Edits to a nanobody modelled against an AsnC/Lrp domain protein

The target is the transcription regulator AsnC/Lrp ligand binding domain-containing protein from Thermoprotei.

Target sequence: MRARKMVKGYILVSTKPGKEYEVASEIMKIPFVSDVDVTYGLWDIVVRVEAPSLSDLDKIISNIRTLKFIEQTATLISQEMS

Starting nanobody, numbered sequentially along the chain: QVQLQESGGGLVQPGGSLRLSCAASGDISSINFEGWYRQSPGKQRELVATINIQGLKLHVYSVKGRFTISRENAKNAWYLQMNSLKPEDTGVYYCHAELSSGDDSWGQGTQVTVSS

Folding the sequences together gives this model.
């Protein structure tokens, strides 16, 4: 029986100042996004993702990078599958 | 086409609570994202909260912990529970829907006034 294992990751996002919630609301529209948190500090948004494959994770990263007001992204992939 | 109608606004004292309701009619199966926006005097309309098709919620910082968006699919309605209201929450609140076409639908707005 095949276990349902998802790639779990976090995408850290910095945005143009004052656009954090506009960007966060657009990120919520992307498939496989499981949480969006607007944060203080070096990064403005932490996006939690649970994707069926690394290919799907790459698509999420690409979709985020095409949004207006994105400055930087960084991706962390969890060592633990979900 | 989708029609939205807000209700539940009013005058309330600081610390009080209100519950806004948005009733949707028309082509409701086309609604993908539901939300609440507000416009305070002298400011532009701003996002308050939104909920996506999977039920993930986003609340802006100024209302987080005090306001909660929720959706009741059986009634074609979504809500904004507003607790611990402050004078700065005063404004016109609009319900919002984004349709599968990418088009937006807006209600007429309901006034919320927080004053002692």
């Amino acid at each position: 029986m095949r276990a349902r294992k998802m790639v779990k990751g976090y995408i850290l996002v910095s945005t143009k100042p004052g656009k954090e919630y506009e960007v966060a609301s657009e990120i919520m529209k992307i498939p496989f996004v499981s949480d969006v948190d607007v944060t203080y500090g070096l990064w403005d948004i932490v996006v939690r993702v649970e994707a069926p494959s690394l290919s799907d994770l790459d698509k999420i990263i690409s979709n985020i990078r095409t949004l207006k007001f994105i400055e930087q992204t960084a991706t962390l992939i969890s060592q633990e599958m979900s | 086409q989708v029609q939205l109608q807000e209700s539940g606004g009013g005058l309330v004292q600081p610390g009080g609570s209100l519950r806004l309701s948005c009733a949707a009619s028309g082509d409701i199966s086309s609604i993908n994202f539901e939300g609440w926006y507000r416009q305070s005097p002298g400011k532009q309309r701003e996002l308050v909260a939104t909920i996506n098709i999977q039920g993930l919620k986003l609340h802006v910082y100024s209302v987080k912990g005090r306001f909660t968006i929720s959706r009741e699919n059986a009634k074609n309605a979504w809500y904004l529970q507003m607790n611990s209201l402050k004078p700065e929450d005063t404004g016109v609140y609009y319900c919002h829907a984004e349709l599968s076409s990418g088009d937006d639908s807006w209600g007429q707005g309901t006034q919320v006034t927080v004053s002692s």

All structures and binding outcomes described here come from computation, and none from measurement.

The first mutant, Thr50Tyr/Lys57Tyr, alters CDR2, where Thr50 rests against the target's helical Met28 and Lys57 only grazes it. The calculation strongly disfavors the pair, and the starting nanobody remains the working design. No reliable binding mode emerges. An aromatic ring may crowd the helix, but either edit could be responsible.

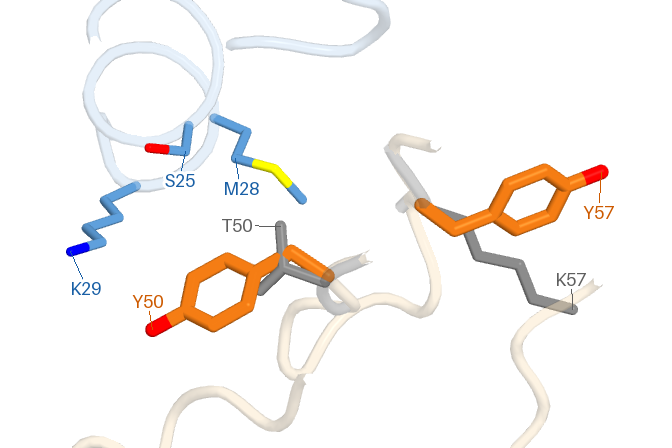
Thr50Tyr/Lys57Tyr near target Ser25, Met28 and Lys29, with old side chains gray, new ones orange and target residues blue. Here and below, any dashes link polar atoms that lie close in one sampled model; the text goes by what most predictions agree on, which may be fewer bonds.

Leu56Gly/Leu58Tyr replaces two CDR2 leucines. Leu56 touches target Met28 and the strand residues Ser34 and Asp35, while Leu58 covers Tyr21, Ala24, Ser25 and Met28 on the helix. The predicted effect is strongly negative, and the binder's placement becomes uncertain. Glycine removes a hydrophobic side chain and tyrosine adds bulk and a hydroxyl, so both could disturb the packing around Met28.

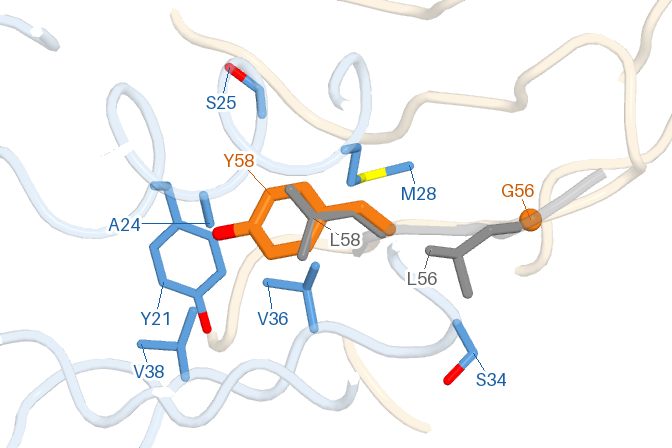
Leu56Gly/Leu58Tyr, overlaid on the earlier pose, near target Tyr21, Ala24, Met28 and Ser34.

In Asn32Ile/Gln54Trp/Leu56Val, only Leu56 starts with steady target contacts, as Asn32 in CDR1 and Gln54 in CDR2 have none. This mutant is disfavored by the calculation. Ile32 stays unengaged, Trp54 reaches the target's loop residue Pro31, and Val56 keeps Met28 and Ser34 but loses Asp35. The binder's Phe33 gains Ser25 and Met28, while Leu58 loses Ser25. Valine's shorter reach is a plausible cost, though it is not isolated.

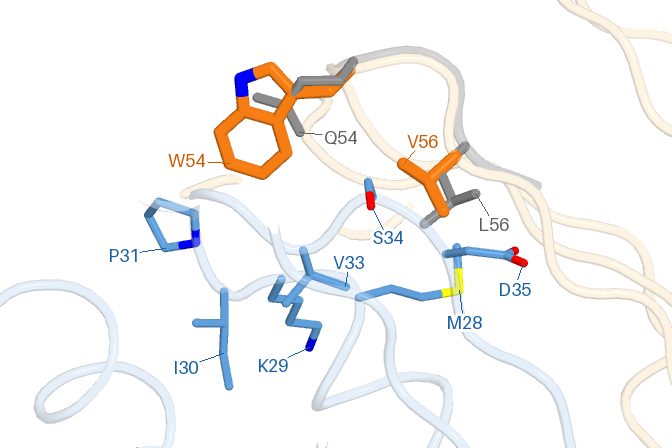
Leu56Val and Gln54Trp near target Met28, Pro31, Ser34 and Asp35.

Leu56Val/Glu98Ser/Leu99Phe combines the same shortening with two CDR3 edits. Glu98 forms a salt bridge with target Lys29, and Leu99 has no lasting contact. The predicted effect is large and negative, with no trustworthy complex. Serine cannot supply the charge that paired with Lys29, which may compound reduced packing at position 56.

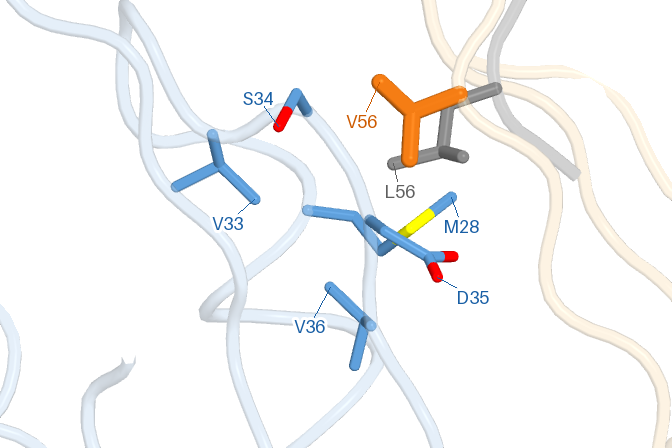
Leu56Val near target Met28, Ser34 and Asp35.

Next comes Ile28Thr/Phe33Leu/Gln54Trp. In CDR1, Phe33 lies against target Lys29, whereas the binder's Ile28, like Gln54, is not steadily engaged. The calculation favors this mutant, which becomes the working design. Thr28 remains off the interface, Leu33 retains Lys29, and Trp54 settles on target Ile30 and Pro31, although Leu58 loses Ser25. A broad indole suits these nonpolar loop residues and may explain the gain, but the credit belongs to the edits as a set.

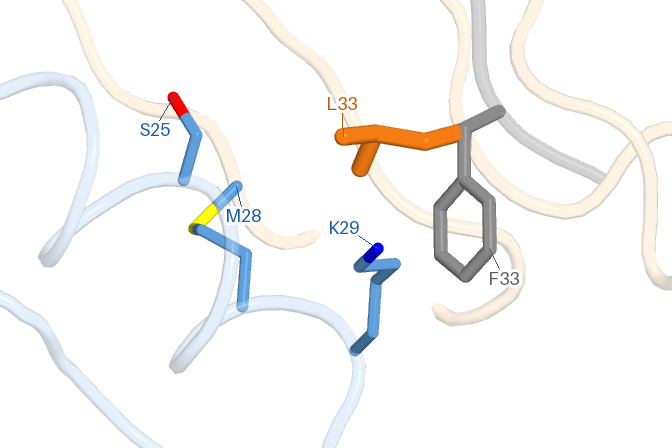
Phe33Leu near target Ser25, Met28 and Lys29.

Leu58Lys/Glu98Pro changes the leucine that now covers target Tyr21, Ala24 and Met28, along with the glutamate that pairs with Lys29 while lying near the like-charged Glu26. It is heavily disfavored by the calculation, and no dependable pose is found. Lysine would bring charge onto a hydrophobic patch, while proline would remove the salt bridge and constrain the CDR3 backbone.

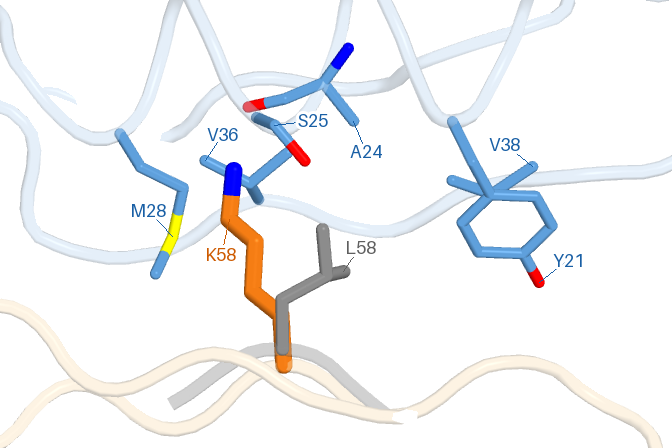
Leu58Lys, overlaid on the earlier pose, near target Tyr21, Ala24 and Met28.

Glu34Tyr/Asp104Gln replaces acidic residues in CDR1 and CDR3, neither in steady contact with the target. The predicted effect is positive, and both edits join the working design. The new side chains are equally unengaged. Elsewhere, the binder's Leu33 picks up Ser25, and Asn52 stops packing against Met28. These shifts do not clearly explain the gain, which could arise indirectly from loop shape or reduced negative charge.

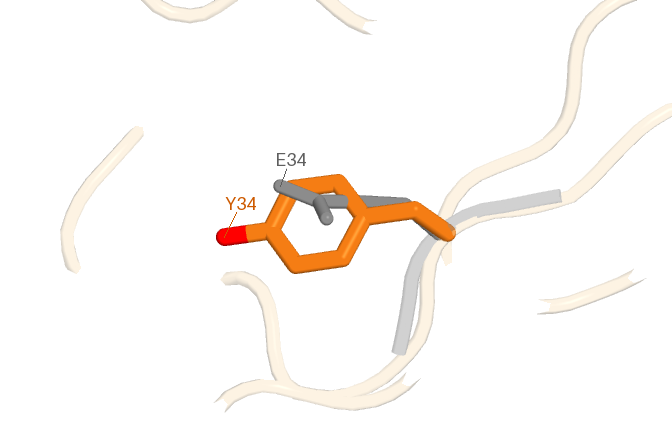
Glu34Tyr, with no target residue close enough to be drawn.

Ile53Arg alters a CDR2 residue that makes no persistent target contact. The predicted effect is essentially neutral, and the working design keeps isoleucine. Arg53 finds no partner either, which probably explains why so large a chemical change is tolerated.

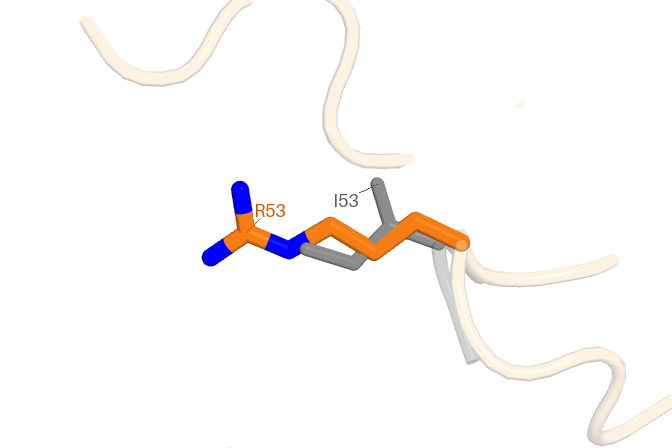
Ile53Arg, with no target residue near enough to show.

Thr50Ala/Trp54Met/His59Tyr makes three changes in CDR2. Thr50 brushes target Ser25 and Met28, Trp54 rests on Pro31, and His59 just reaches Tyr21. The calculation disfavors the combination. Ala50 packs against Met28, Tyr59 remains marginal and Leu58 regains Ser25, but Met54 has no stable hold on the target. Losing the ring against Pro31 is the likeliest cause, although the other edits may contribute.

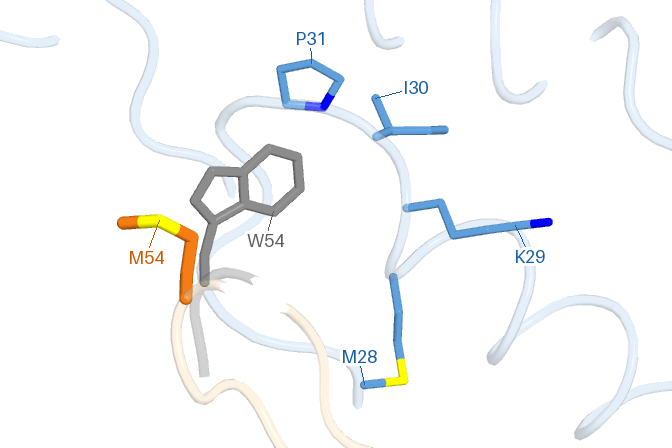
Trp54Met near target Ile30 and Pro31.

Thr50Gln changes only that threonine, with its light contact to target Ser25 and Met28. It is favored by the calculation and carried into the working design. Gln50 packs against Ser25 and hydrogen-bonds to it, while the binder's Leu33 gives up its own contact there. The longer, flexible side chain apparently brings an amide within reach of a polar spot on the helix.

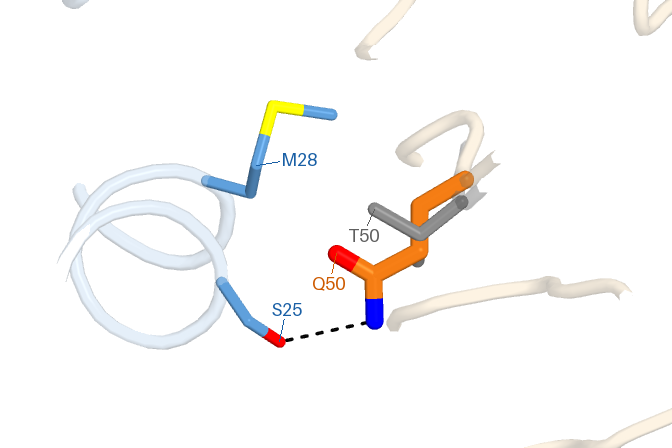
Thr50Gln near target Ser25 and Met28.

In Asn32Ser/Leu58Phe, the outgoing asparagine skims target Lys29 and the leucine covers Tyr21, Ala24 and Met28. The calculation is roughly indifferent, so neither edit is adopted. Ser32 stays peripheral, while Phe58 keeps the leucine's partners and extends to Val36 and Val38. The binder's Asn52 regains packing against Met28, but Leu56 loses Asp35. The patch seems to accept a larger nonpolar group without a net predicted benefit.

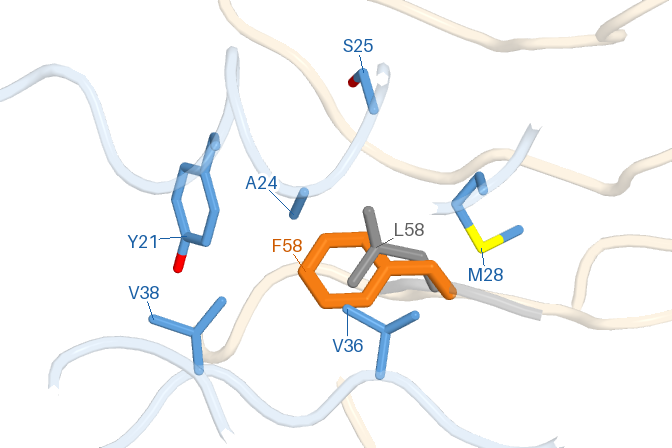
Leu58Phe near target Tyr21, Ala24, Met28, Val36 and Val38.

Asn52Trp/Leu56Tyr puts aromatic rings at two CDR2 positions. Asn52 hydrogen-bonds to the backbone of target Met28, and Leu56 now spans Met28, Val33, Ser34 and Asp35. The predicted effect is sharply negative, leaving the binding mode unresolved. There may be too little room for the rings, and tryptophan is unlikely to reproduce the asparagine's hydrogen bond.

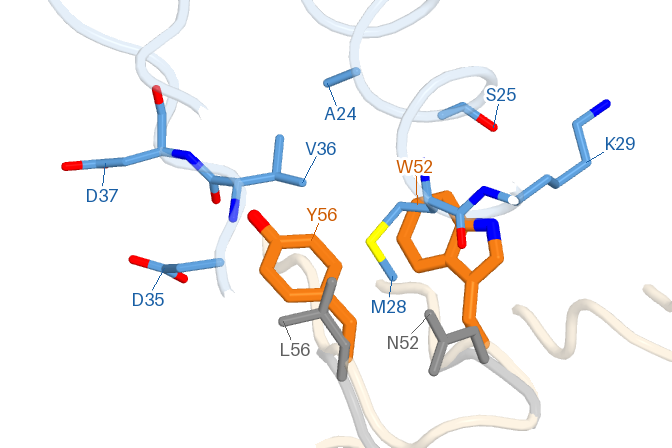
Asn52Trp/Leu56Tyr, overlaid on the earlier pose, near target Met28, Lys29 and Asp35.

Asn52Arg changes the partner of the target's Met28 backbone on its own. The calculation strongly disfavors it and cannot place the binder with confidence. Arginine can donate hydrogen bonds, but it is probably too long for this site and would bring positive charge near target Lys29.

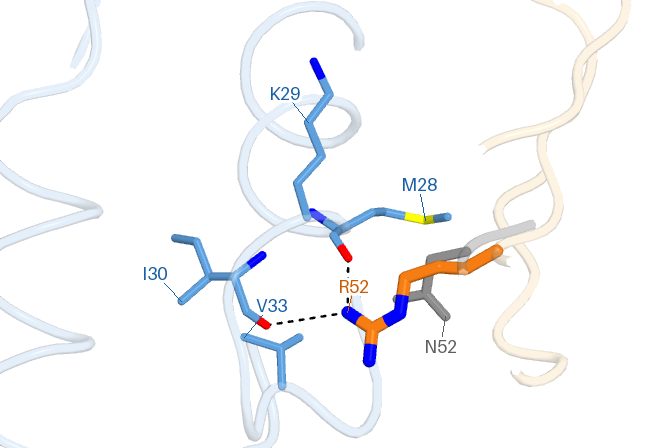
Asn52Arg near target Met28, Lys29, Ile30 and Val33.

Gln50Trp/Leu56Lys replaces the glutamine bonded to target Ser25 and the leucine lying between Met28 and the strand. Here the predicted effect is strongly negative, and no credible pose results. Tryptophan may crowd the helix, as suspected for tyrosine at position 50, and lysine may suit Met28 and Val33 poorly despite the nearby Asp35. The two effects cannot be separated.

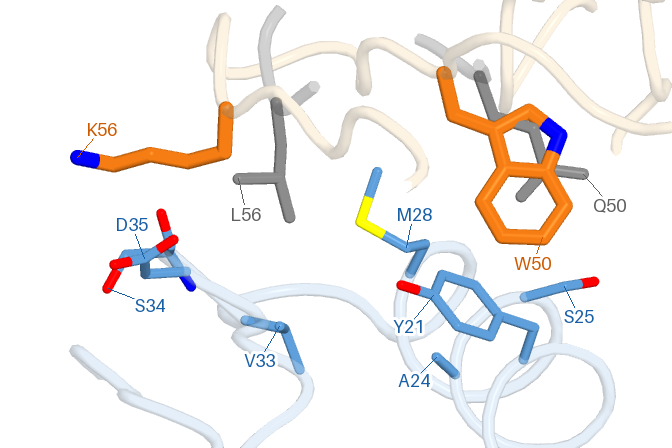
Gln50Trp/Leu56Lys near target Ser25, Met28, Val33 and Asp35.

Leu33Met/Trp54Tyr edits the leucine against target Met28 and Lys29 and the tryptophan against Ile30 and Pro31. It is disfavored by a wide margin in the calculation. Met33 keeps the same partners, but Tyr54 makes no steady contact. Gln50 also stops packing against Ser25, as does Glu98 against Lys29. As with Met54, the replacement leaves the target loop, suggesting that tryptophan's size matters, though Met33 may share the blame.

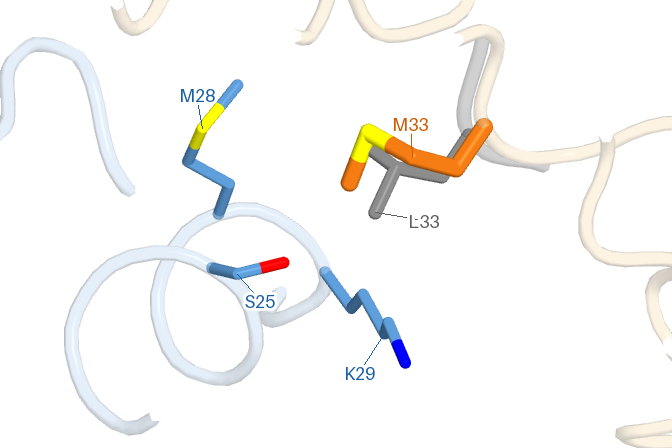
Leu33Met near target Ser25, Met28 and Lys29.

Leu58Lys now appears alone, replacing the side chain over target Tyr21, Ala24 and Met28. The predicted effect is large and negative, and the complex is again poorly defined. This edit therefore suffices to upset the modelled interface with Glu98 unchanged. Since leucine and phenylalanine are both accommodated, the likely problem is burying a charge on a nonpolar surface.

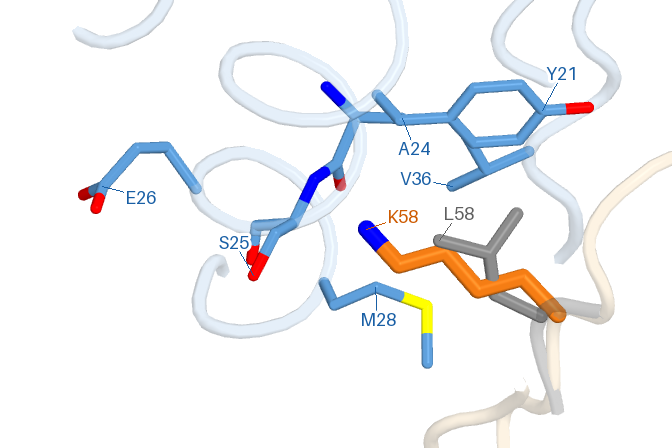
Leu58Lys, overlaid on the earlier pose, near target Tyr21, Ala24, Ser25 and Met28.

Leu56Asn puts a polar group of similar size where leucine touches target Met28, Val33, Ser34 and Asp35. The calculation disfavors it. Asn56 hydrogen-bonds to the Val33 backbone and keeps Ser34, and Asn52 packs against Met28 again, but position 56 loses Met28 and Asp35. The new bond apparently does not repay the lost hydrophobic cover.

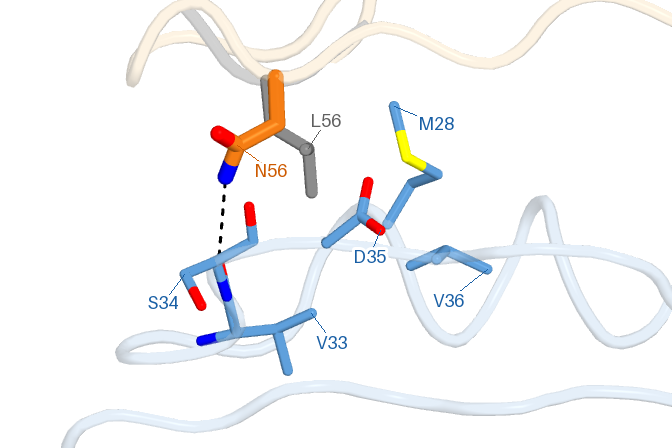
Leu56Asn near target Met28, Val33, Ser34 and Asp35.

Asn52Ser shortens the residue bonded to the backbone of target Met28. The predicted effect is negative. Ser52 preserves that bond and packs against Met28, and Trp54 gains a hydrogen bond to the Lys29 backbone. However, packing is lost between Gln50 and Ser25, Trp54 and Ile30, and Leu56 and Ser34. Asparagine's length may set a spacing that lets the rest of CDR2 sit well.

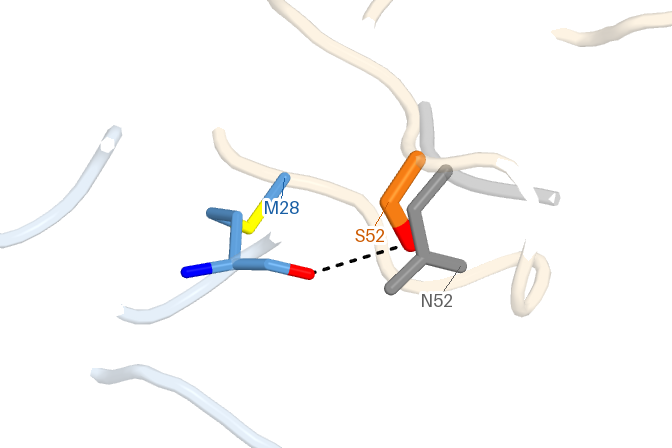
Asn52Ser beside target Met28.

The best design overall is the working design reached with Thr50Gln, which carries Ile28Thr/Phe33Leu/Glu34Tyr/Thr50Gln/Gln54Trp/Asp104Gln. The calculation strongly favors it over the start, and its interface is predicted with confidence.

Final sequence: QVQLQESGGGLVQPGGSLRLSCAASGDTSSINLYGWYRQSPGKQRELVAQINIWGLKLHVYSVKGRFTISRENAKNAWYLQMNSLKPEDTGVYYCHAELSSGDQSWGQGTQVTVSS

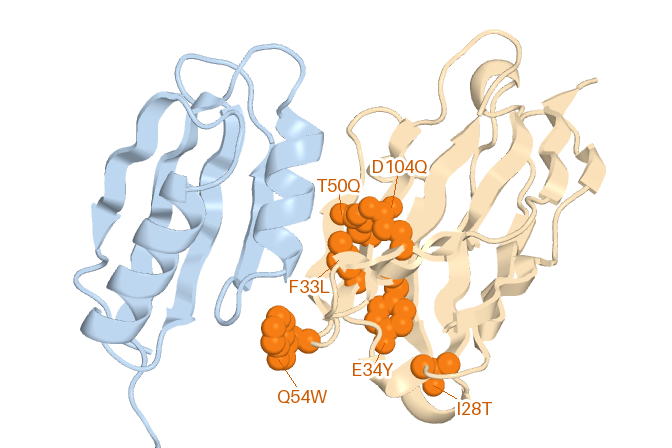
The whole final complex, with the target pale blue, the binder pale orange and side chains that differ from the start as orange spheres.

For this target, the predictions favor hydrophobic cover around Met28, supplied largely by CDR2. They prefer leucine at binder position 56, between helix and strand, and leucine or phenylalanine at 58, over Tyr21 and Ala24. Polar contacts appear to need the appropriate reach, with Gln50 meeting target Ser25 and Asn52 meeting the Met28 backbone. Trp54 on the target's Ile30 and Pro31 and Leu33 against Met28 and Lys29 are also supported, though only in combination with other edits.

Around this core, the modelled interface pairs binder Glu98 with target Lys29 and framework Lys64 with Asp37. Framework Leu47 and Val60 pack against Tyr21, and Tyr61 makes a backbone hydrogen bond with it, but these framework positions are never varied.

The predictions argue most directly against lysine at 58, arginine or serine at 52, and asparagine at 56. Mutants with several edits also caution against aromatic rings at 50 or 52, smaller, aromatic or charged residues at 56, replacing Trp54, and removing the charge of Glu98. Added contacts alone are not enough, and the calculation prefers designs that keep the existing packing and hydrogen bonds together.